Q: A proline in one of the target's loops sits among several binder side chains. What surrounds it? The target is a DUF1488 domain-containing protein from Rhizobacter sp. Root1221, and the binder is a 92-residue minibinder.

Target: MRQLRRHPSPQPGRSARLFTRSLAMTTPFPAFFHPDSKAVRFSVLIDDQPVGASITQSTLHYRFRPTSVNEDPLETYTANAKQIEDAVRRRVAEGSLEPVMVREFDLRQGV

Starting binder: SLEEAARRIARKVLELIDSPELTKKEIRRKLREAIDEMEREVLKEVPESERERVREDAEEGFGRAEWIIDMGRAKRARGEEVDLRDYGLNPD

Predicted structure:
Amino acid sequence: MRQLRRHPSPQPGRSARLFTRSLAMTTPFPAFFHPDSKAVRFSVLIDDQPVGASITQSTLHYRFRPTSVNEDPLETYTANAKQIEDAVRRRVAEGSLEPVMVREFDLRQGV
Amino acid sequence: SLEEAARRIARKVLELIDSPELTKKEIRRKLREAIDEMEREVLKEVPESERERVREDAEEGFGRAEWIIDMGRAKRARGEEVDLRDYGLNPD
Repeated sequence: MRQLRRHPSPQPGRSARLFTRSLAMTTPFPAFFHPDSKAVRFSVLIDDQPVGASITQSTLHYRFRPTSVNEDPLETYTANAKQIEDAVRRRVAEGSLEPVMVREFDLRQGV
Repeated sequence: SLEEAARRIARKVLELIDSPELTKKEIRRKLREAIDEMEREVLKEVPESERERVREDAEEGFGRAEWIIDMGRAKRARGEEVDLRDYGLNPD
């Protein structure tokens, strides 16, 4: 059973229509560059639960540094963290589950 | 079909989570093979103009699956259950 009974969840029923999400992560973590995936990994607190997310170096470049060379993706993330984390919140509100892989489309405003 | 391909990816993820003897390099290799196969199936059904997007989706899928495998293996090491539906994957 992946559910924790101490959570103030409204109903831990057995209905297929109701699904109490089990937490995959227990603590928030600072953003860091993950070399194997060429992405910045970070966490977003949503309803007091950390949600793992990432954004690739390529997406950071195309969206925020399109004319730069040798830019640091972690610095690019940090400079734009509010917009990126807001995109994660929207993805989660739409039903996305962690880890949320942020796409360039997710960063468009005014949609 | 794409649904069958998605189920194959989910089954591969579960297999790799339950293979504690594999090194990270072996996990990445096996995952790459599964993702490349799914990419080839998707490429059969899209026009030329969408091929770059399909390749980007495959790279995203690889990074996501690798992270899910890392978390699942950590859970198994702690004696915890792993339900891939928590990550939107369905091996059934």

A: That is the target's Pro99. From the binder's third helix, Arg64, Trp67, Ile68 and Met71 all rest against it. Nearby, binder Glu60 meets target Met101, and binder Tyr87, in a loop, meets target Ala24 and Glu98. All structures and outcomes here are computed, and none is measured in an experiment.

Q: The starting binder is the running best for the first trial. What does mutating its Lys75 to Glu do?

A: It is predicted to destabilize the complex severely. Lys75, on the third helix, only grazes the target's Ser22, Leu23 and Ala24, yet with Glu the binder has no reliable placement. Such light contacts don't explain so large a loss.

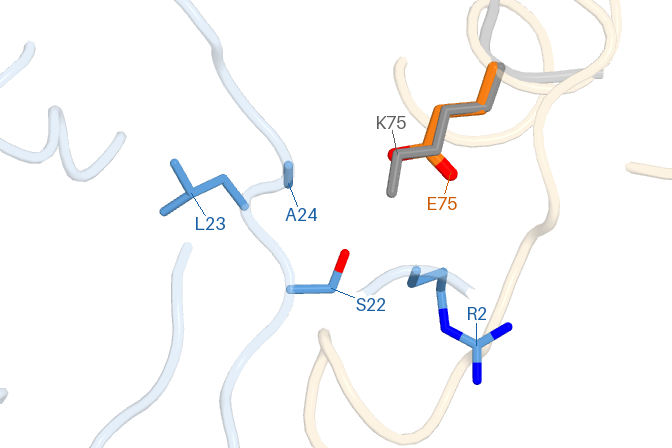
Binder Lys75 to Glu near target Ser22, Leu23 and Ala24, with the old side chain gray, the new one orange and target residues blue. Throughout, dashed lines are the polar contacts of just the one model drawn; the text counts only contacts that most of the models share.

Q: What about Ile68 to Arg?

A: Computed binding goes down sharply. Ile68 lies against the target's Pro99, and the Arg variant finds no convincing pose. A long, charged side chain probably makes a poor partner for the nonpolar proline ring.

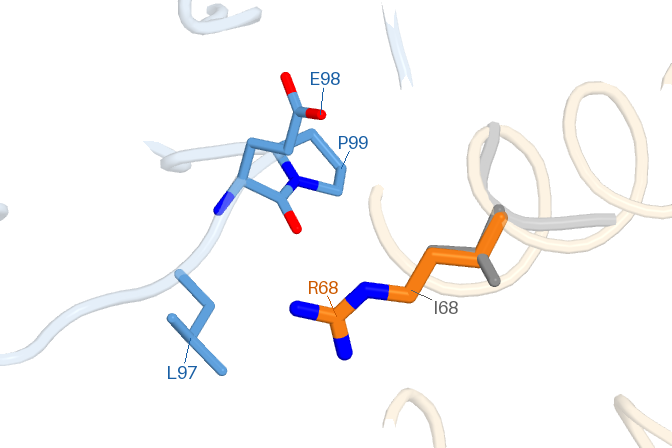
Binder Ile68 to Arg beside target Leu97, Glu98 and Pro99.

Q: And Glu60 to Lys?

A: The mutation is computed to be highly unfavorable. Glu60 leans on the target's Met101, while Lys leaves the docking uncertain. The target's Arg103 is nearby, so reversing the charge may introduce repulsion.

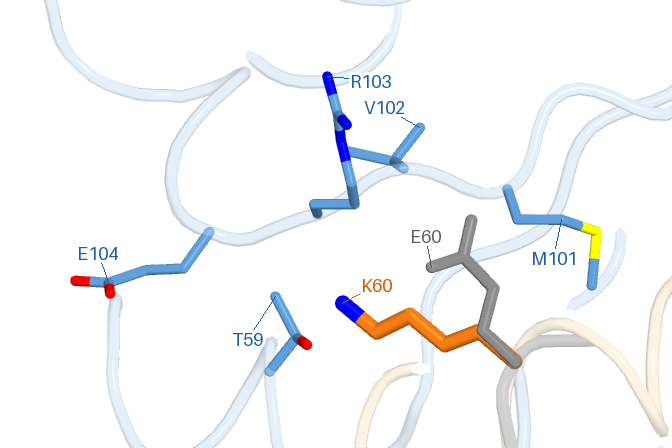
Binder Glu60 to Lys with target Met101, Arg103 and Glu104.

Q: How does Ile68 to Thr fare together with Asp86 to Glu?

A: The pair is predicted to diminish binding greatly. Before the change, Ile68 covers target Pro99 and the loop residue Asp86 brushes target Arg21, Ser22 and Leu97; afterward, no dependable arrangement emerges. Smaller, more polar Thr may cover the proline poorly, but the two effects can't be separated.

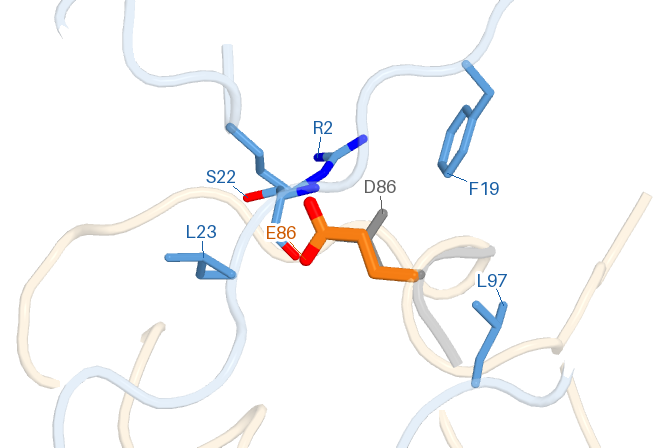
Binder Asp86 to Glu near target Ser22, Leu23 and Leu97.

Q: What happens with Arg64 to Tyr?

A: Computed binding goes far down. Arg64 hydrogen-bonds to the target backbone at Leu97, Glu98 and Pro99 while lying across Pro99 and Met101. The Tyr variant can't be placed with confidence, plausibly because a rigid ring with a hydroxyl can't reproduce arginine's spread of hydrogen-bond donors.

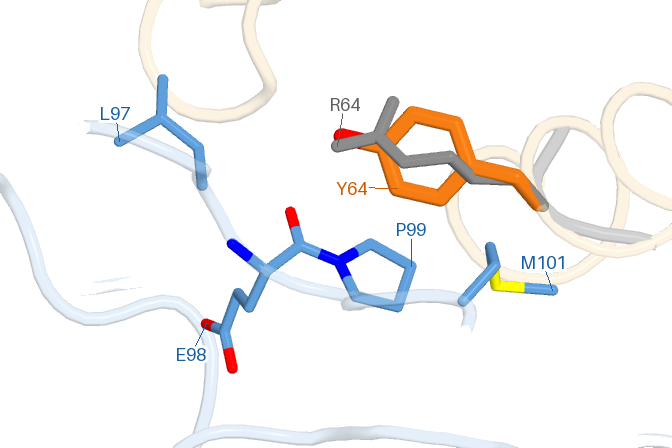
Binder Arg64 to Tyr beside target Leu97, Glu98, Pro99 and Met101.

Q: And Gly88 to Gln, in the loop after the third helix?

A: That is computed to be unfavorable. Gly88 hardly reaches the target's Leu97, whereas Gln presses against it and the binder shifts. The added contact may come at the expense of fit elsewhere.

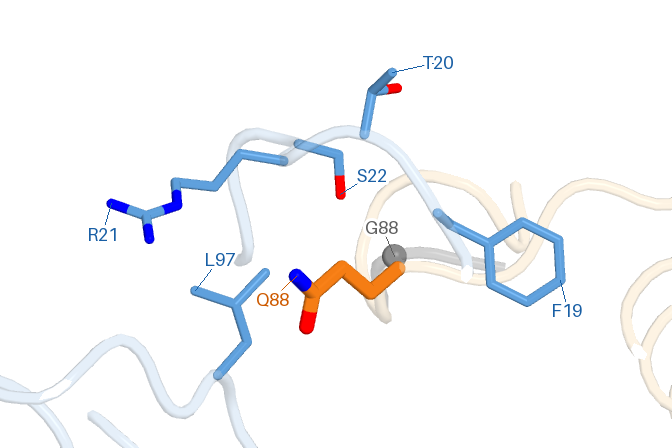
Binder Gly88 to Gln near target Arg21, Ser22 and Leu97.

Q: What does Glu60 to Pro do?

A: It is predicted to destabilize the complex greatly. The packing against target Met101 gives way to an undefined pose. Proline removes the negative charge and lacks the backbone hydrogen that a helix relies on, and either could matter.

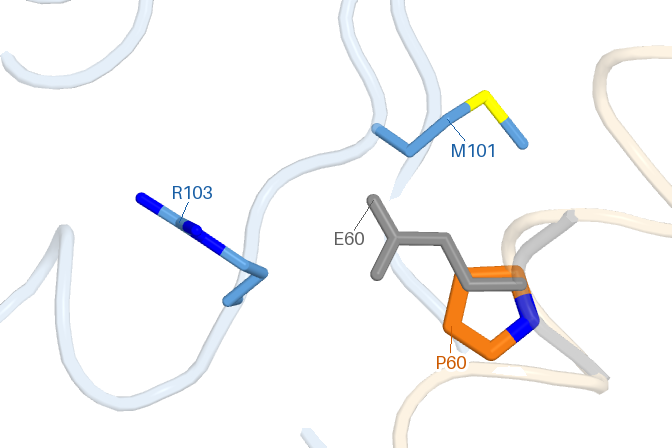
Binder Glu60 to Pro with target Met101 and Arg103.

Q: How about Arg64 to Ile?

A: This is computed to be very unfavorable, and no trustworthy pose results. The Ile side chain can't donate the hydrogen bonds that Arg64 makes to the target's loop, which suggests that nonpolar packing alone is insufficient here.

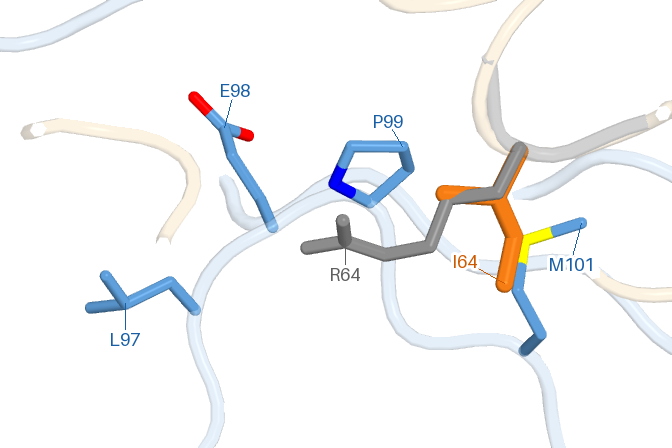
Binder Arg64 to Ile among target Leu97, Glu98, Pro99 and Met101.

Q: What comes of combining Glu60 to Trp with Ile68 to Met?

A: Computed binding goes down. The original residues touch target Met101 and Pro99, respectively, and the variant's contacts are uncertain. Trp trades charge for bulk and Met trades a branched shape for flexibility, but neither can be blamed individually.

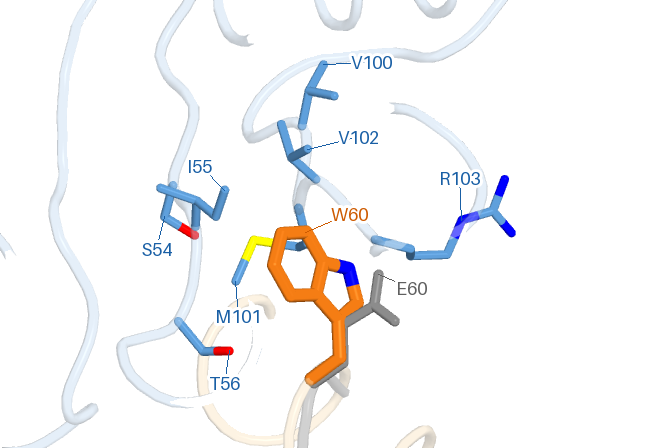
Binder Glu60 to Trp near target Ser54, Met101 and Arg103.

Q: And Arg28 to Glu along with Lys75 to Arg?

A: Together they are predicted to diminish binding. Arg28, on the second helix, skims target Asp36, and Lys75 skims target Ser22 through Ala24. The variant has no settled placement. Glu might repel Asp36, though this trial doesn't isolate that effect.

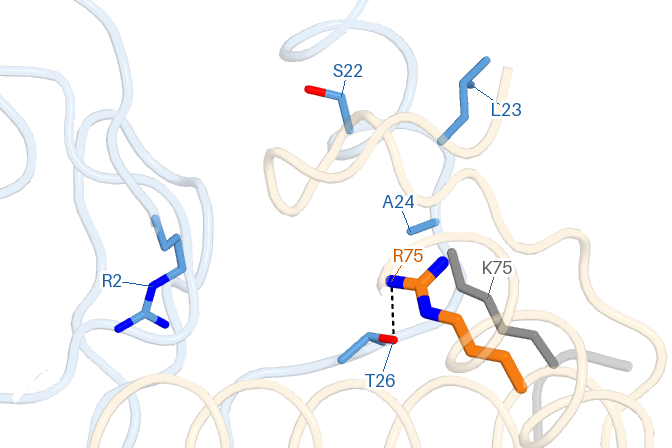
Binder Lys75 to Arg beside target Ser22, Leu23, Ala24 and Thr26.

Q: What about Arg64 to Gln with Glu81 to Gln?

A: The combination is predicted to destabilize the complex strongly, leaving its geometry unresolved. Glu81, in a binder loop, has no consistent partner on the target. Losing Arg64's hydrogen bonds is the likelier cause, given the single mutations there, although Gln81 could contribute.

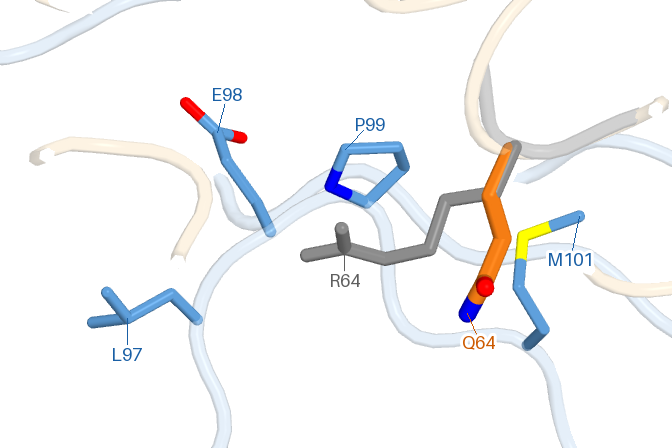
Binder Arg64 to Gln with target Leu97, Glu98, Pro99 and Met101.

Q: How does Gly88 to Ala compare with the running best?

A: Computed binding is essentially unchanged, so Gly stays. Ala turns a faint touch on target Leu97 into packing without an evident benefit. Taken with Gln, this suggests that a small side chain is easier to accommodate than a long one.

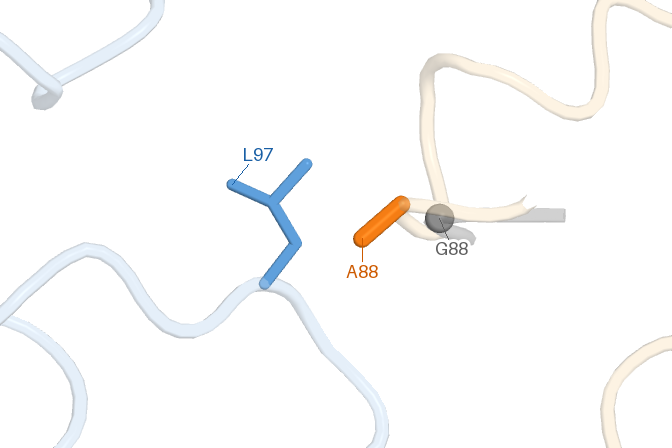
Binder Gly88 to Ala beside target Leu97.

Q: And Arg64 to Leu?

A: Leu is predicted to diminish binding drastically, with no clear docking arrangement. Like Ile, it offers a nonpolar surface for target Pro99 and Met101 but no side-chain donors for the neighboring backbone, probably the decisive omission.

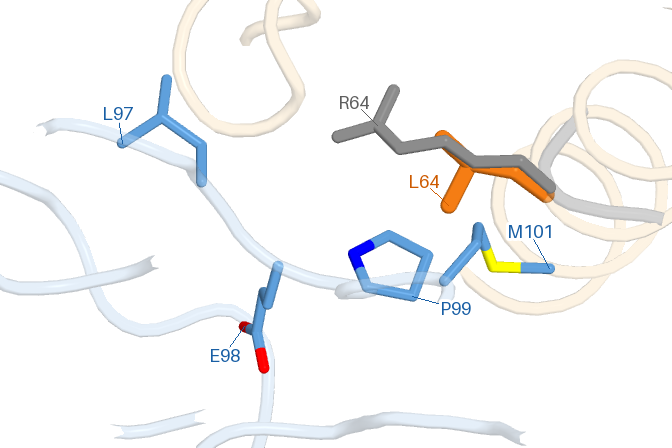
Binder Arg64 to Leu near target Leu97, Glu98, Pro99 and Met101.

Q: What follows from Glu60 to Arg?

A: Computed binding goes down steeply. Glu60's contact with target Met101 has no dependable counterpart in the variant. Every replacement tried here removes the acid, so negative charge near target Arg103 may be useful.

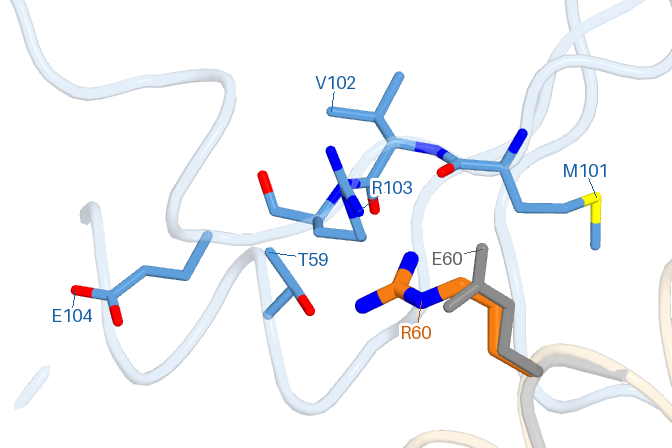
Binder Glu60 to Arg with target Met101, Arg103 and Glu104.

Q: What about Val82 to Tyr, in a binder loop?

A: It is predicted to boost binding, and the variant becomes the running best. Neither Val nor Tyr keeps a steady hold on the target. However, the pose shifts: binder Arg28 gains a hydrogen bond to the backbone of target Asp36, and binder Tyr87 settles against target Pro99. The benefit seems indirect, and the contacts don't reveal how Tyr82 produces it.

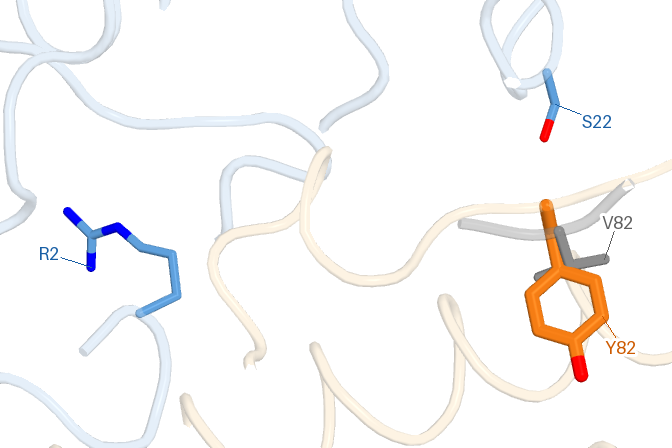
Binder Val82 to Tyr with target Arg2 and Ser22.

Q: With Tyr82 in place, what do Gly63 to Asp and Asn90 to Glu do together?

A: They are predicted to stabilize the complex greatly, and both join the running best. On the third helix, Gly63 scarcely meets target Met101, whereas Asp63 rests on target Ser37. In the loop, Asn90 has no regular contact, while Glu90 just reaches target Pro8.

The binder moves again, losing the new Arg28 hydrogen bond, Tyr87's contact with target Pro99, and a salt bridge that its Glu60 makes with target Arg91 in the preceding design. Binder Glu66 also approaches the similarly charged target Asp36. These contacts don't account for the large gain, and neither mutation can take sole credit.

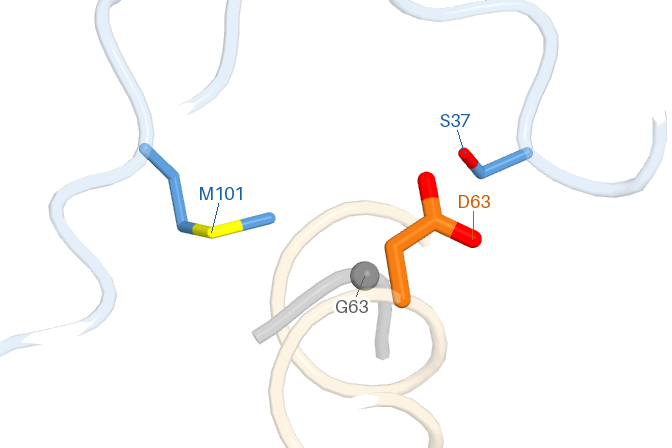
Binder Gly63 to Asp near target Ser37 and Met101.

Q: And Ala5 to Arg, on the first helix?

A: That is computed to be strongly unfavorable. Ala5 has no lasting contact with the target, yet the Arg variant lacks a credible pose. The interface offers no explanation; a disturbance of the binder's own helix packing is one possibility.

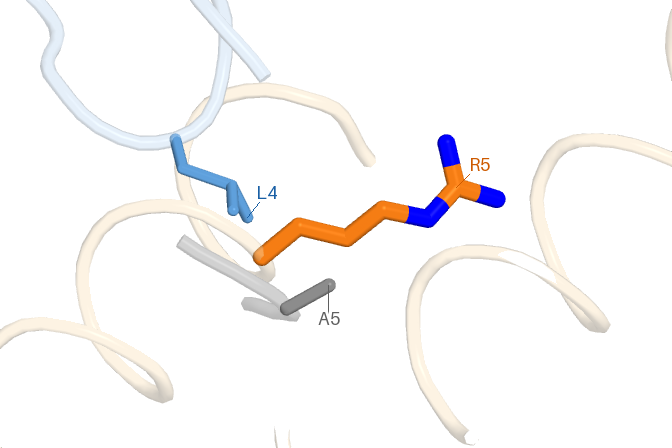
Binder Ala5 to Arg with target Leu4.

Q: How does Trp67 to Met fare?

A: Computed binding goes up, and Met67 enters the running best. Before the mutation, Trp67 spans target Met25, Phe29, Arg41, Gly52, Ala53 and Pro99. Met gives up Met25 and Phe29 but keeps the rest.

As the pose adjusts, binder Asp70 forms a salt bridge with target Arg41, binder Arg28 meets target Asp36, and binder Met71 reaches target Glu98, while binder Asp63 leaves target Ser37. A slimmer, flexible side chain may let the helix seat more comfortably.

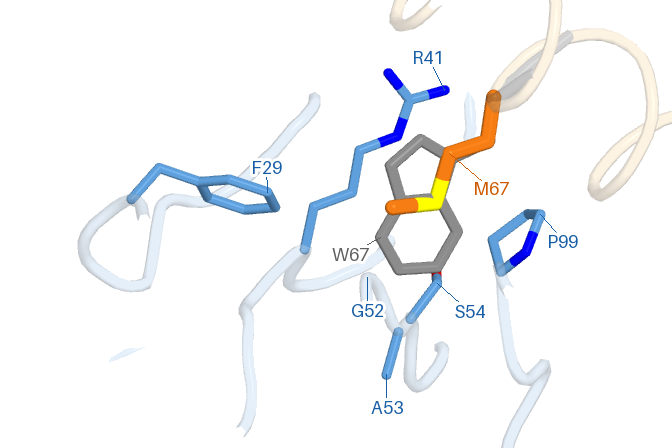
Binder Trp67 to Met among target Phe29, Arg41, Gly52, Ala53 and Pro99.

Q: What does Glu66 to Phe do?

A: It is predicted to diminish binding severely. Glu66, on the third helix, sits close to target Asp36, so removing its charge might look helpful, but Phe leaves the binder without a reliable placement. An aromatic ring may suit this polar patch poorly.

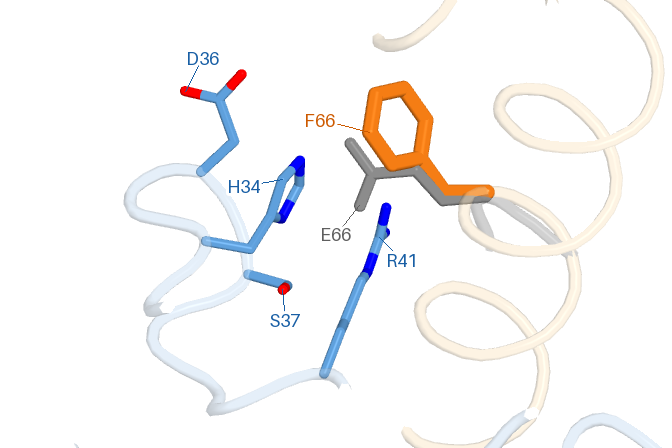
Binder Glu66 to Phe near target His34, Asp36, Ser37 and Arg41.

Q: Which design is best overall?

A: The one carrying Gly63 to Asp, Trp67 to Met, Val82 to Tyr and Asn90 to Glu. Its computed binding is far better than the starting binder's, and its interface is predicted with confidence.

Final binder: SLEEAARRIARKVLELIDSPELTKKEIRRKLREAIDEMEREVLKEVPESERERVREDAEEGFDRAEMIIDMGRAKRARGEEYDLRDYGLEPD

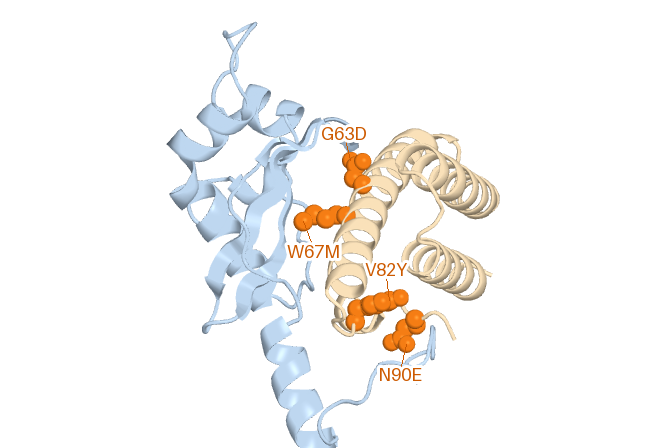
The whole final complex, with the target pale blue, the binder pale orange and side chains that differ from the start as orange spheres.

Q: What does this target want from a binder?

A: The predictions favor a helix laid against the target's Pro99 loop. On the binder, that means Arg64 to hydrogen-bond to the loop's backbone, with nonpolar Met67, Ile68 and Met71 around the proline. At position 67, flexible Met is preferred to bulky Trp.

Polar binder residues border this core. Glu60 lies on target Met101, Asp70 pairs with target Arg41, and Arg28 touches target Asp36. Lys75 hydrogen-bonds to the backbone of target Ala24, and Arg78 to target Thr27. The predictions also favor binder Tyr82 and the combination of Asp63 and Glu90, for reasons that direct contacts leave unclear.

They argue against replacing the binder's Arg64 or Glu60, and against Arg at 5 or 68, Glu at 75, Gln at 88 and Phe at 66. Adding a contact or removing an apparent charge conflict is no guarantee of better predicted binding.